The target was guanyl-specific ribonuclease Sa.

Target sequence: MALTAASSVFLGANATARETAPSVTDQMATVSVAELPREAQRTLTLIAQGGPFPYAKDGITFGNYEKRLPKMPRGYYHEYTVPTPGARNRGARRIICGGNQRAVDPCYYTQDHYNSFERIRE

Starting minibinder sequence: NTEEDEEYFEHQFWKKNNPKIMRAFEKARKAGKSKRKTEYLIAKVVNKLEKEYDRKLAKWRKKNAQ

Predicted starting complex, target first:
């Protein structure tokens, strides 16, 4: 038999969607940093260093009112713009991170203006 | 309090308008648009809605700043 144990370590977002116990994040698709668009990777770098940010609304509180992310106290989540190439506006792409200033874990990526999220791994 | 009222205002706006964003995604998919073209088209829809939101929020704030 082909004993493929070494290649079964998937770092791909889709391979880690399997859950062991139900929760919002256990059922959420994931995406690795390497799989993100370059603009999103750059946004993560800006978050980690505390800016400067290109958009006035970058860093504001994200309310999570629709509860698509795990429920946390007010002020826990902050949102950041992921620029869309060729667009002169903010577009629909965002990263949301929780925790301290400059924290980049947990972070979530949306391509559709907060309608769905993927958890950013690694 | 005022912060909670503003969050509710924001929620009501996007509850009404986010379906427009999702319909634009579906329209682009049905038209066979590439991923890049789809992102560009959606960005335009979102920009229009965010401008509308900013105008409505500013008006709401003036009414509630008495």

All the structures and binding outcomes described here were predicted by computation, and none was measured.

The first design made the substitution Glu3Asp in the binder's first helix, where Glu3 formed a salt bridge with the target's Arg74. It ranked about level with the starting design, which remained the parent sequence. The shorter aspartate had no lasting partner on the target, and the binder's His11 lost a hydrogen bond to target Glu66. Neither contact seemed to contribute much.

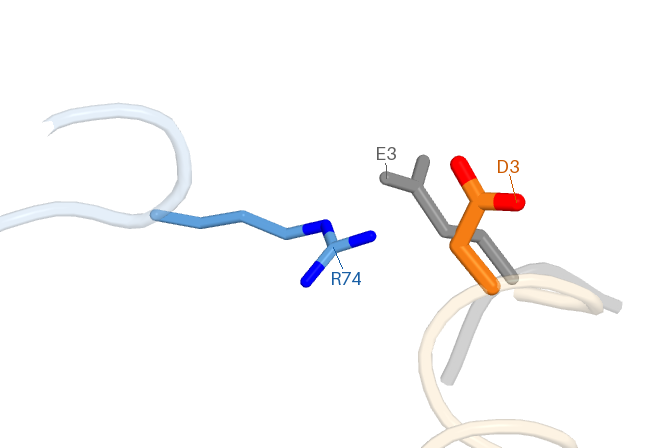
Glu3Asp near target Arg74, with the old side chain in gray, the new one in orange and the target in blue. Throughout, dashed lines are the polar contacts of just the one model drawn; the text follows the consensus of the predictions, so the two can differ.

His11Asn + Asn18Ser + Glu39Phe changed both helices. His11 had touched the target's Tyr65 and Glu66, Asn18 had rested against its Asn115, and the binder's Glu39 had paired with its Arg93. This design was predicted to bind worse. It could not be placed reliably on the target, so there were no new contacts to interpret and no way to divide the blame.

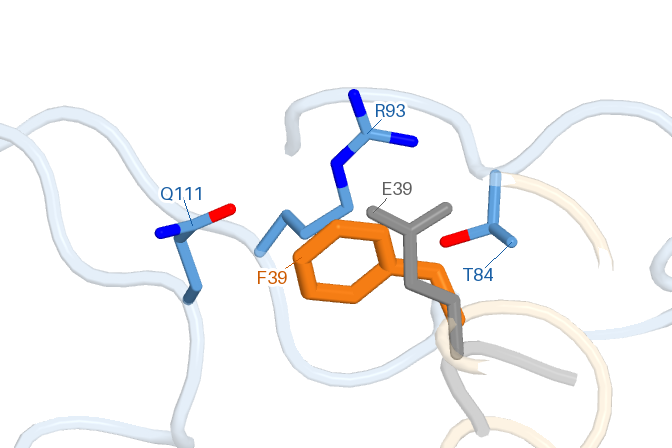
The binder's Glu39Phe substitution with target Thr84, Arg93 and Gln111.

In the second helix, Asn47Gly removed a side chain that lay against the target's Asn89. The modelled interaction got much stronger, and this design became the parent sequence. Gly47 only grazed Asn89, while the binder's Ala43 settled against target Thr84. Binder Arg36 gained a salt bridge to the target's Glu39, though it also came near the like-charged Arg93, and binder Glu50 and Asp54 lost some polar contacts. Glycine usually destabilizes a helix, but here the missing side chain may have let the helix fit more comfortably against the target's loop.

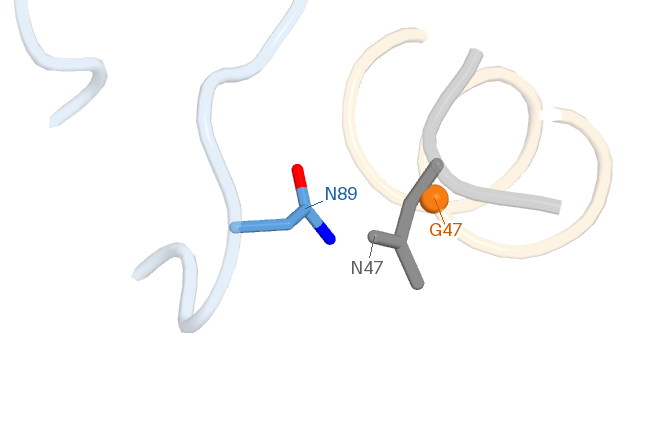
Asn47Gly beside target Asn89.

One helical turn away, Ala43Glu replaced the alanine that touched target Thr84 and made a backbone hydrogen bond to Asn89. The design ranked far lower than its parent. The glutamate kept that bond and reached the target's Ala87 and the backbone of Arg88, but binder Arg36 lost its salt bridge and binder Glu39 stopped packing against target Arg93. A long, charged side chain was probably hard to accommodate so close to the loop, despite the contacts it added.

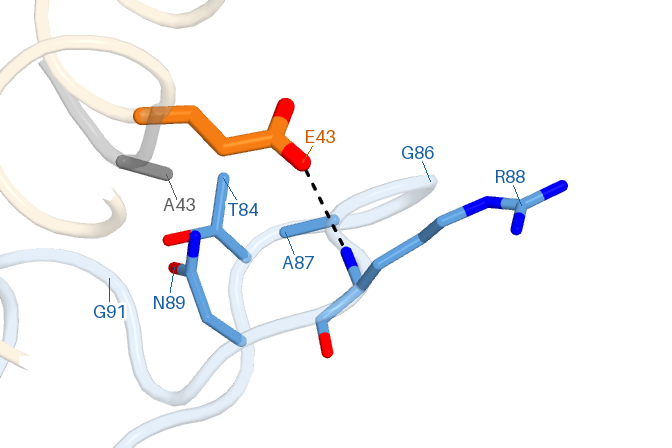
Ala43Glu among target Thr84, Ala87, Arg88 and Asn89.

Arg36Tyr took away the binder arginine that sat between an attractive charge, target Glu39, and a repulsive one, target Arg93. Predicted binding got worse. The tyrosine found no consistent contact, and binder Ala43 came away from target Thr84. The salt bridge may have been worth more than relief from the repulsion.

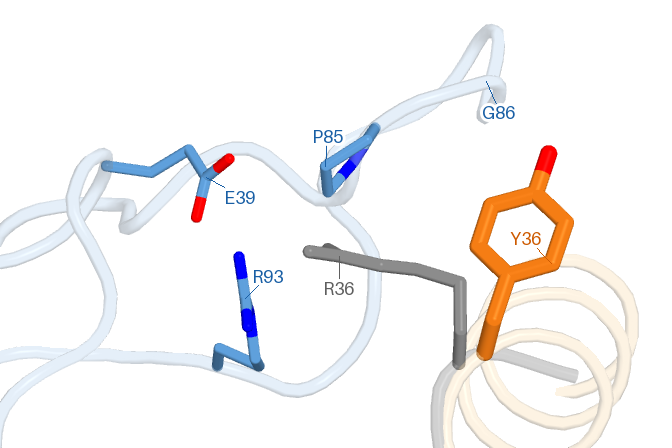
Arg36Tyr with the target's Glu39, Pro85, Gly86 and Arg93.

Back on the first helix, Tyr8Arg altered a residue that only brushed the target's Tyr65. The ranking hardly moved, and the parent sequence was kept. Arg8 did not engage the target in any sustained way, although binder Asn18 picked up a hydrogen bond to target His113. In this parent, position 8 appeared to be peripheral.

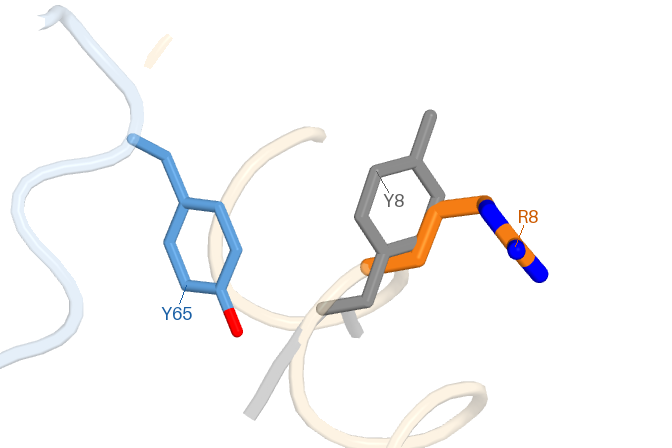
Tyr8Arg next to target Tyr65.

The next design was Glu4His + Asn18Thr + Glu26Trp. In the parent, Glu4 skimmed target Tyr65, Asn18 both packed against and hydrogen-bonded to target Asn115, and Glu26 had no regular partner. The modelled interaction became much weaker. Thr18 kept the hydrogen bond without the packing, His4 and Trp26 added nothing, and binder Phe25 lost contact with target Asp112. A looser fit along that loop could have contributed, but the substitutions were not tested separately.

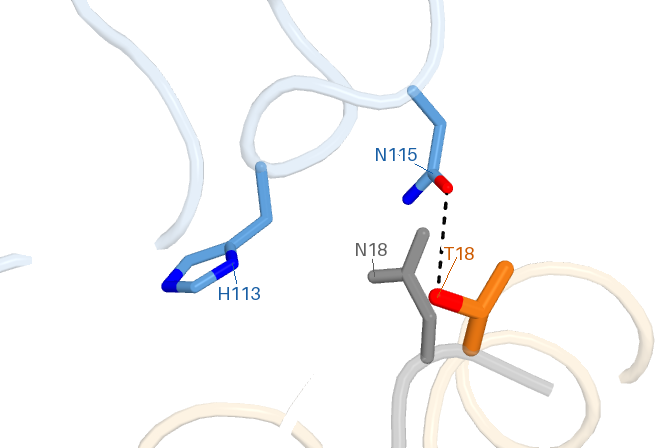
Asn18Thr with target His113 and Asn115.

Glu7Met put an uncharged, flexible side chain in place of a glutamate that leaned on target Tyr65 and formed a salt bridge with Arg74. This design ranked higher and became the parent sequence, now carrying Met7 and Gly47. Methionine gave up the salt bridge but lay against both Thr61 and Tyr65 of the target, and binder Asn18 gained hydrogen bonds to target His113. The patch seemed to reward nonpolar packing more than an exposed charge pair, which has to compete with water.

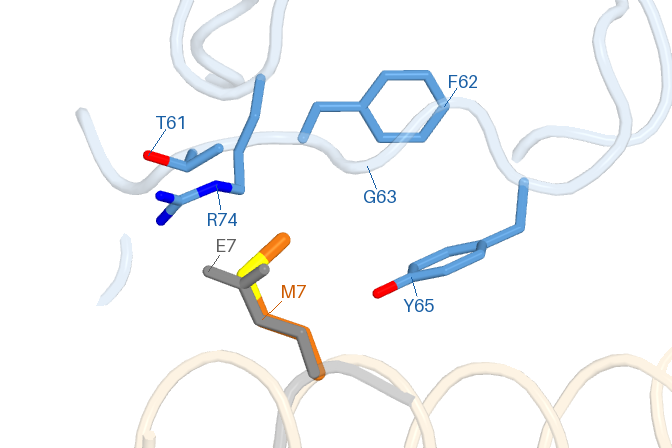
Glu7Met with target Thr61, Phe62, Gly63, Tyr65 and Arg74.

Glu4Arg + Asn18Gln + Glu50Lys reversed two charges and lengthened an amide side chain. Glu4 had paired with the target's Arg74 and Glu50 with its Arg94, while Asn18 had contacted its His113 and Asn115. The result was predicted to bind far worse, and its position on the target was uncertain. Placing positive charges opposite arginines was a plausible cause, though the glutamine could also have mattered.

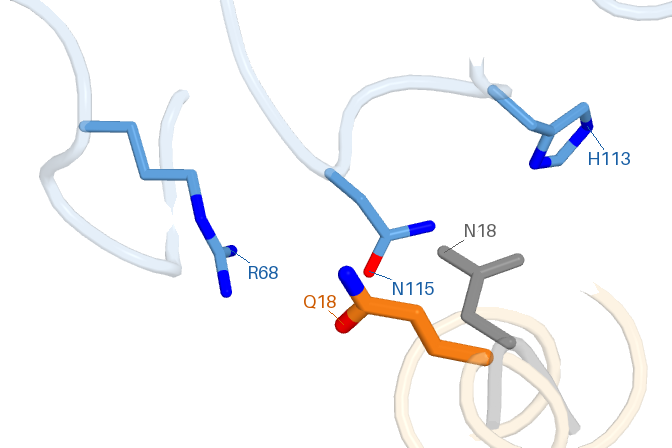
Asn18Gln, with the variant laid onto the earlier design's pose, near target Arg68, His113 and Asn115.

In Glu10Arg + Trp14Glu + Ile42Val, the outgoing residues were a glutamate paired with target Lys57, a tryptophan resting on His113 and an isoleucine just within reach of Ala92. The modelled interaction got stronger, and all three substitutions entered the parent sequence. Arg10 formed a salt bridge with target Glu79 and a hydrogen bond with Tyr114, whereas Glu14 and Val42 made only glancing contacts. Elsewhere, binder Phe25 reached target Ala92 and binder Glu50 regained target Arg90, while binder Arg36 lost its salt bridge. The arginine's new partners offered the likeliest explanation, although this design alone could not establish that.

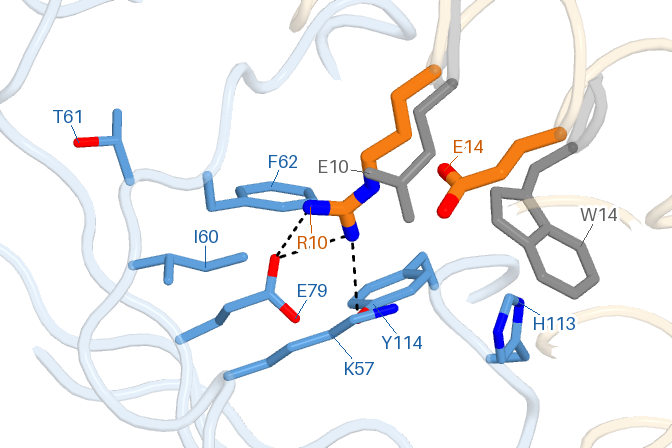
Glu10Arg and Trp14Glu with target Lys57, Glu79, His113 and Tyr114.

His11Val exchanged the ring lying against target Tyr65 for a small, branched side chain. It ranked lower than the new parent. Valine still touched Tyr65, but binder Met7 lost target Thr61 and binder Phe25 lost target Ala92. Valine offers no flat face to a tyrosine and is poorly suited to helices, and either property might have disturbed the fit.

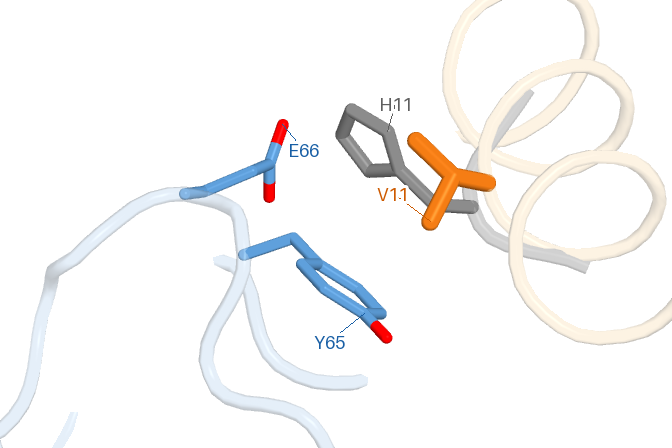
His11Val beside target Tyr65 and Glu66.

Glu4Trp + Asn18His + Glu39Asp changed the binder glutamates paired with target Arg74 and Arg93, along with the asparagine hydrogen-bonded to target His113. Predicted binding was essentially unchanged, so the parent stayed. Trp4 lay against Arg74, His18 bonded to and packed against target Asn115, and Asp39 preserved the salt bridge to Arg93. Each replacement had a partner, which may explain the tolerance, although gains and losses could also have cancelled.

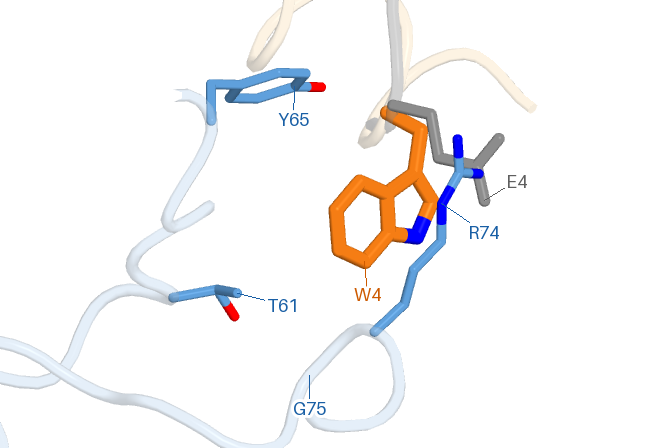
Glu4Trp with target Thr61, Tyr65, Arg74 and Gly75.

With His11Phe, the histidine against target Tyr65 became a nonpolar ring. This design ranked alongside the parent and was not carried forward. Phenylalanine touched both Tyr65 and Glu66 of the target, with no contacts lost elsewhere. Set beside the valine result, this suggested that a flat ring mattered more here than histidine's polar atoms.

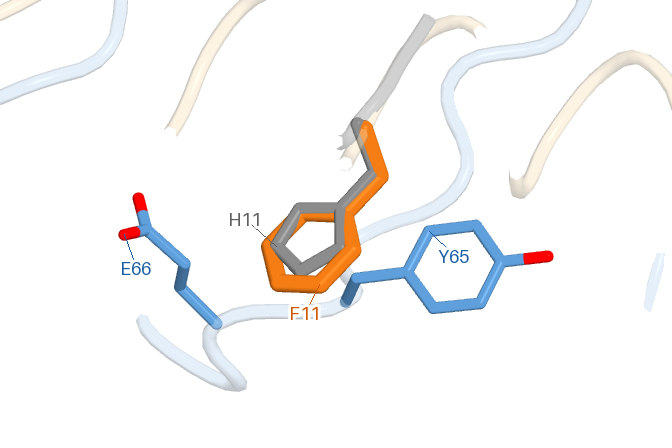
His11Phe beside target Tyr65 and Glu66.

Met7Leu swapped one hydrophobic residue for another at the position spanning target Thr61 and Tyr65. The modelled interaction held about steady, and the parent kept its methionine. Leucine retained Thr61 and touched target Arg74 in place of Tyr65, while binder Glu4 stopped packing against that arginine. Nonpolar bulk seemed to count for more than exact shape.

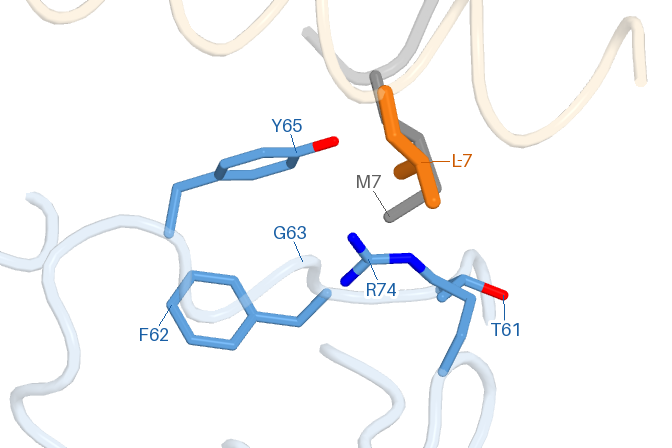
Met7Leu among target Thr61, Tyr65 and Arg74.

Glu14Pro + Val42Leu + Lys44Ser involved residues with only faint contacts: Glu14 with the target's His113 and Tyr114, Val42 with its Ala92, and Lys44 with its Asn89. The design ranked much lower. Leu42 made fuller contact with Ala92, but the binder shifted on the target, separating its Glu4 from target Arg74 and its Tyr8 from target Tyr65. Proline was the natural suspect, since it cannot donate the backbone hydrogen bond a helix needs, but it was never tried alone.

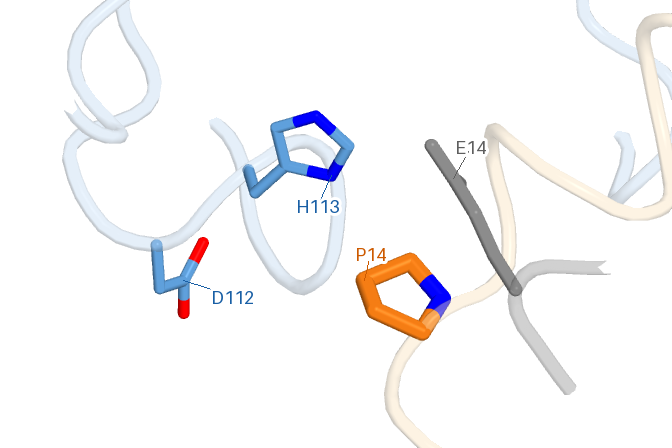
Glu14Pro, with the old binder laid onto the new pose, near target Asp112 and His113.

Glu4Tyr + His11Val + Met22Thr ran along the first helix, where Glu4 paired with target Arg74, His11 met Tyr65, and Met22 lay across Asp112 and Asn115. Binding was predicted to be much worse. Tyr4 touched Arg74 without a salt bridge, Val11 stayed on Tyr65, and Thr22 scarcely reached Asn115. The binder's Tyr8, Phe25 and Lys35 also lost contacts. His11Val had already been unfavorable alone, and shortening residue 22 may have added to the cost.

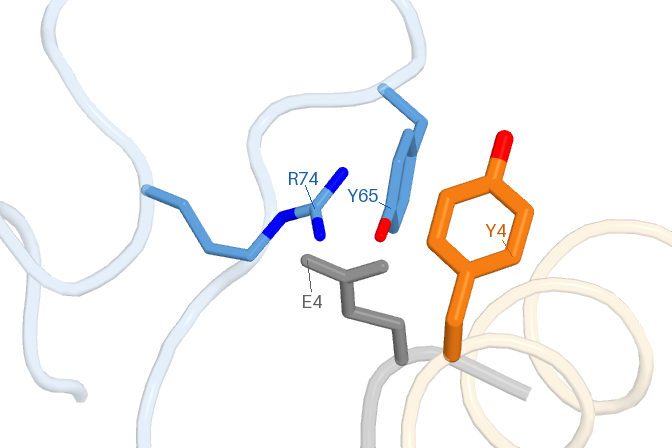
Glu4Tyr with target Tyr65 and Arg74.

Arg10Met kept a long side chain but removed the charged group that engaged target Glu79 and Tyr114. The modelled interaction weakened sharply. Methionine found no stable partner, binder Met7 slipped off target Tyr65, and binder Asn18 lost a hydrogen bond to target His113. This single substitution supported the idea that arginine's charge and hydrogen bonding had driven the earlier gain from Glu10Arg + Trp14Glu + Ile42Val.

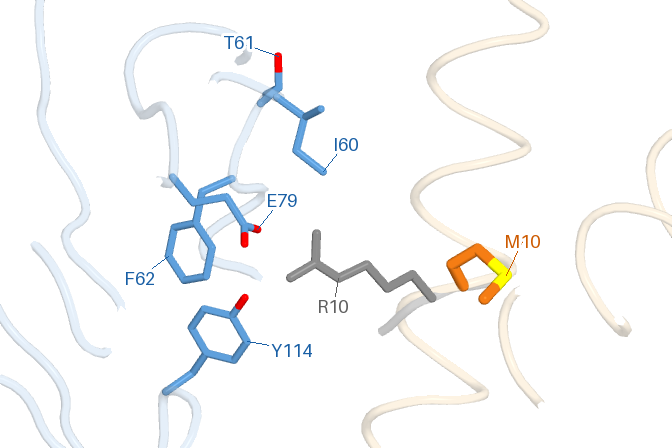
Arg10Met with target Ile60, Thr61, Phe62, Glu79 and Tyr114.

Ala43Gln placed a neutral amide at the position that made a backbone hydrogen bond to target Asn89. The design ranked below the parent. Glutamine added contact with target Ala87 and further hydrogen bonding to Asn89, but the binder's Met22, Phe25 and Tyr40 lost their packing against target Asp112, Ala92 and Gly86, respectively. With both glutamate and glutamine unfavorable here, size was probably a problem even without charge.

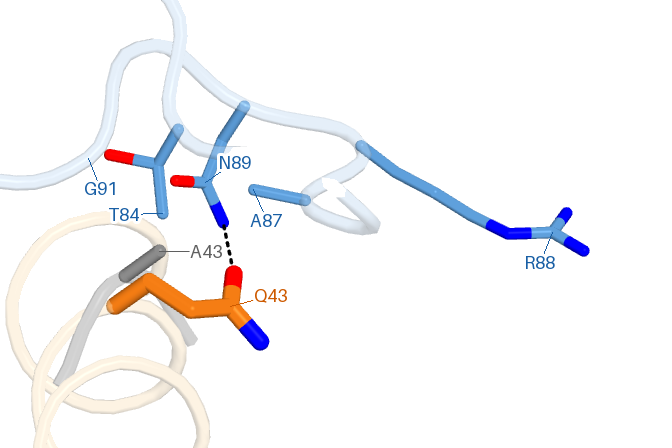
Ala43Gln among target Thr84, Ala87, Arg88 and Asn89.

Glu3Tyr + His11Tyr + Val42Lys replaced the histidine on target Tyr65 and two residues that lightly touched target Thr61 and Ala92. It was predicted to bind worse. Tyr3 hydrogen-bonded to Thr61, Tyr11 covered target Tyr65 and Glu66, and Lys42 lay along Ala92 and bonded to the backbone of target Gln111. Meanwhile, binder Glu4 lost target Arg74, and binder Asn18 traded a bond to target His113 for one to Asn115. These mixed changes did not clearly explain the result.

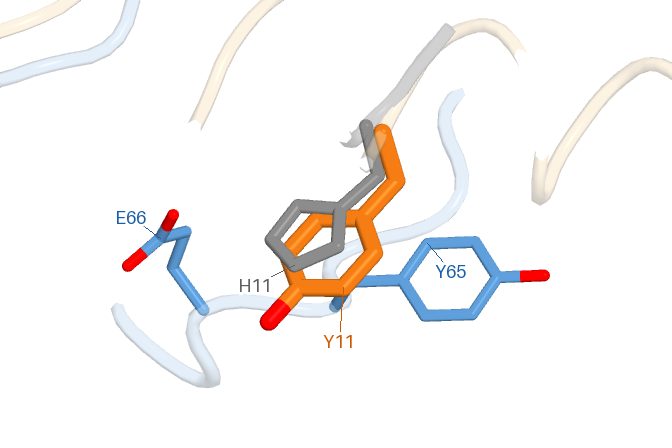
His11Tyr beside target Tyr65 and Glu66.

The best design overall carried Glu7Met + Glu10Arg + Trp14Glu + Ile42Val + Asn47Gly. It ranked far higher than the starting design, and its interface was predicted with confidence.

Final sequence: NTEEDEMYFRHQFEKKNNPKIMRAFEKARKAGKSKRKTEYLVAKVVGKLEKEYDRKLAKWRKKNAQ

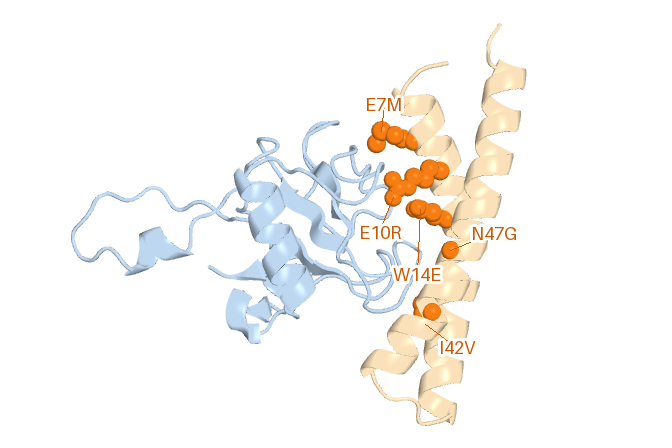
The whole final complex, with the target in pale blue, the binder in pale orange and the side chains that differ from the start as orange spheres.

On the binder's first helix, the predictions favored arginine at position 10, reaching target Glu79 and Tyr114. They also favored a nonpolar side chain such as methionine or leucine at position 7, against target Thr61, and a ring such as histidine or phenylalanine at position 11, against target Tyr65. Further along, the binder's Asn18, Ile21, Met22 and Phe25 covered the target loop from Asp112 to Asn115, although their individual contributions were not isolated.

On the second helix, the predictions favored very small residues facing the target loop around Asn89: alanine at 43 and glycine at 47. Between them, binder Val46 packed against target Gly91, Ala92 and His113. Acidic residues at binder positions 4, 39 and 50 complemented the target's Arg74, Arg93, and Arg90 and Arg94, respectively, though one design tolerated tryptophan at position 4.

The clearest things to avoid were long side chains at 43, loss of the arginine at 10, valine at 11 and tyrosine at 36. Combined substitutions argued more tentatively against proline within the first helix and positive charges opposite the target's arginines. Above all, the predictions favored side chains that fitted without disturbing their neighbors, since several designs gained contacts locally and still ranked lower.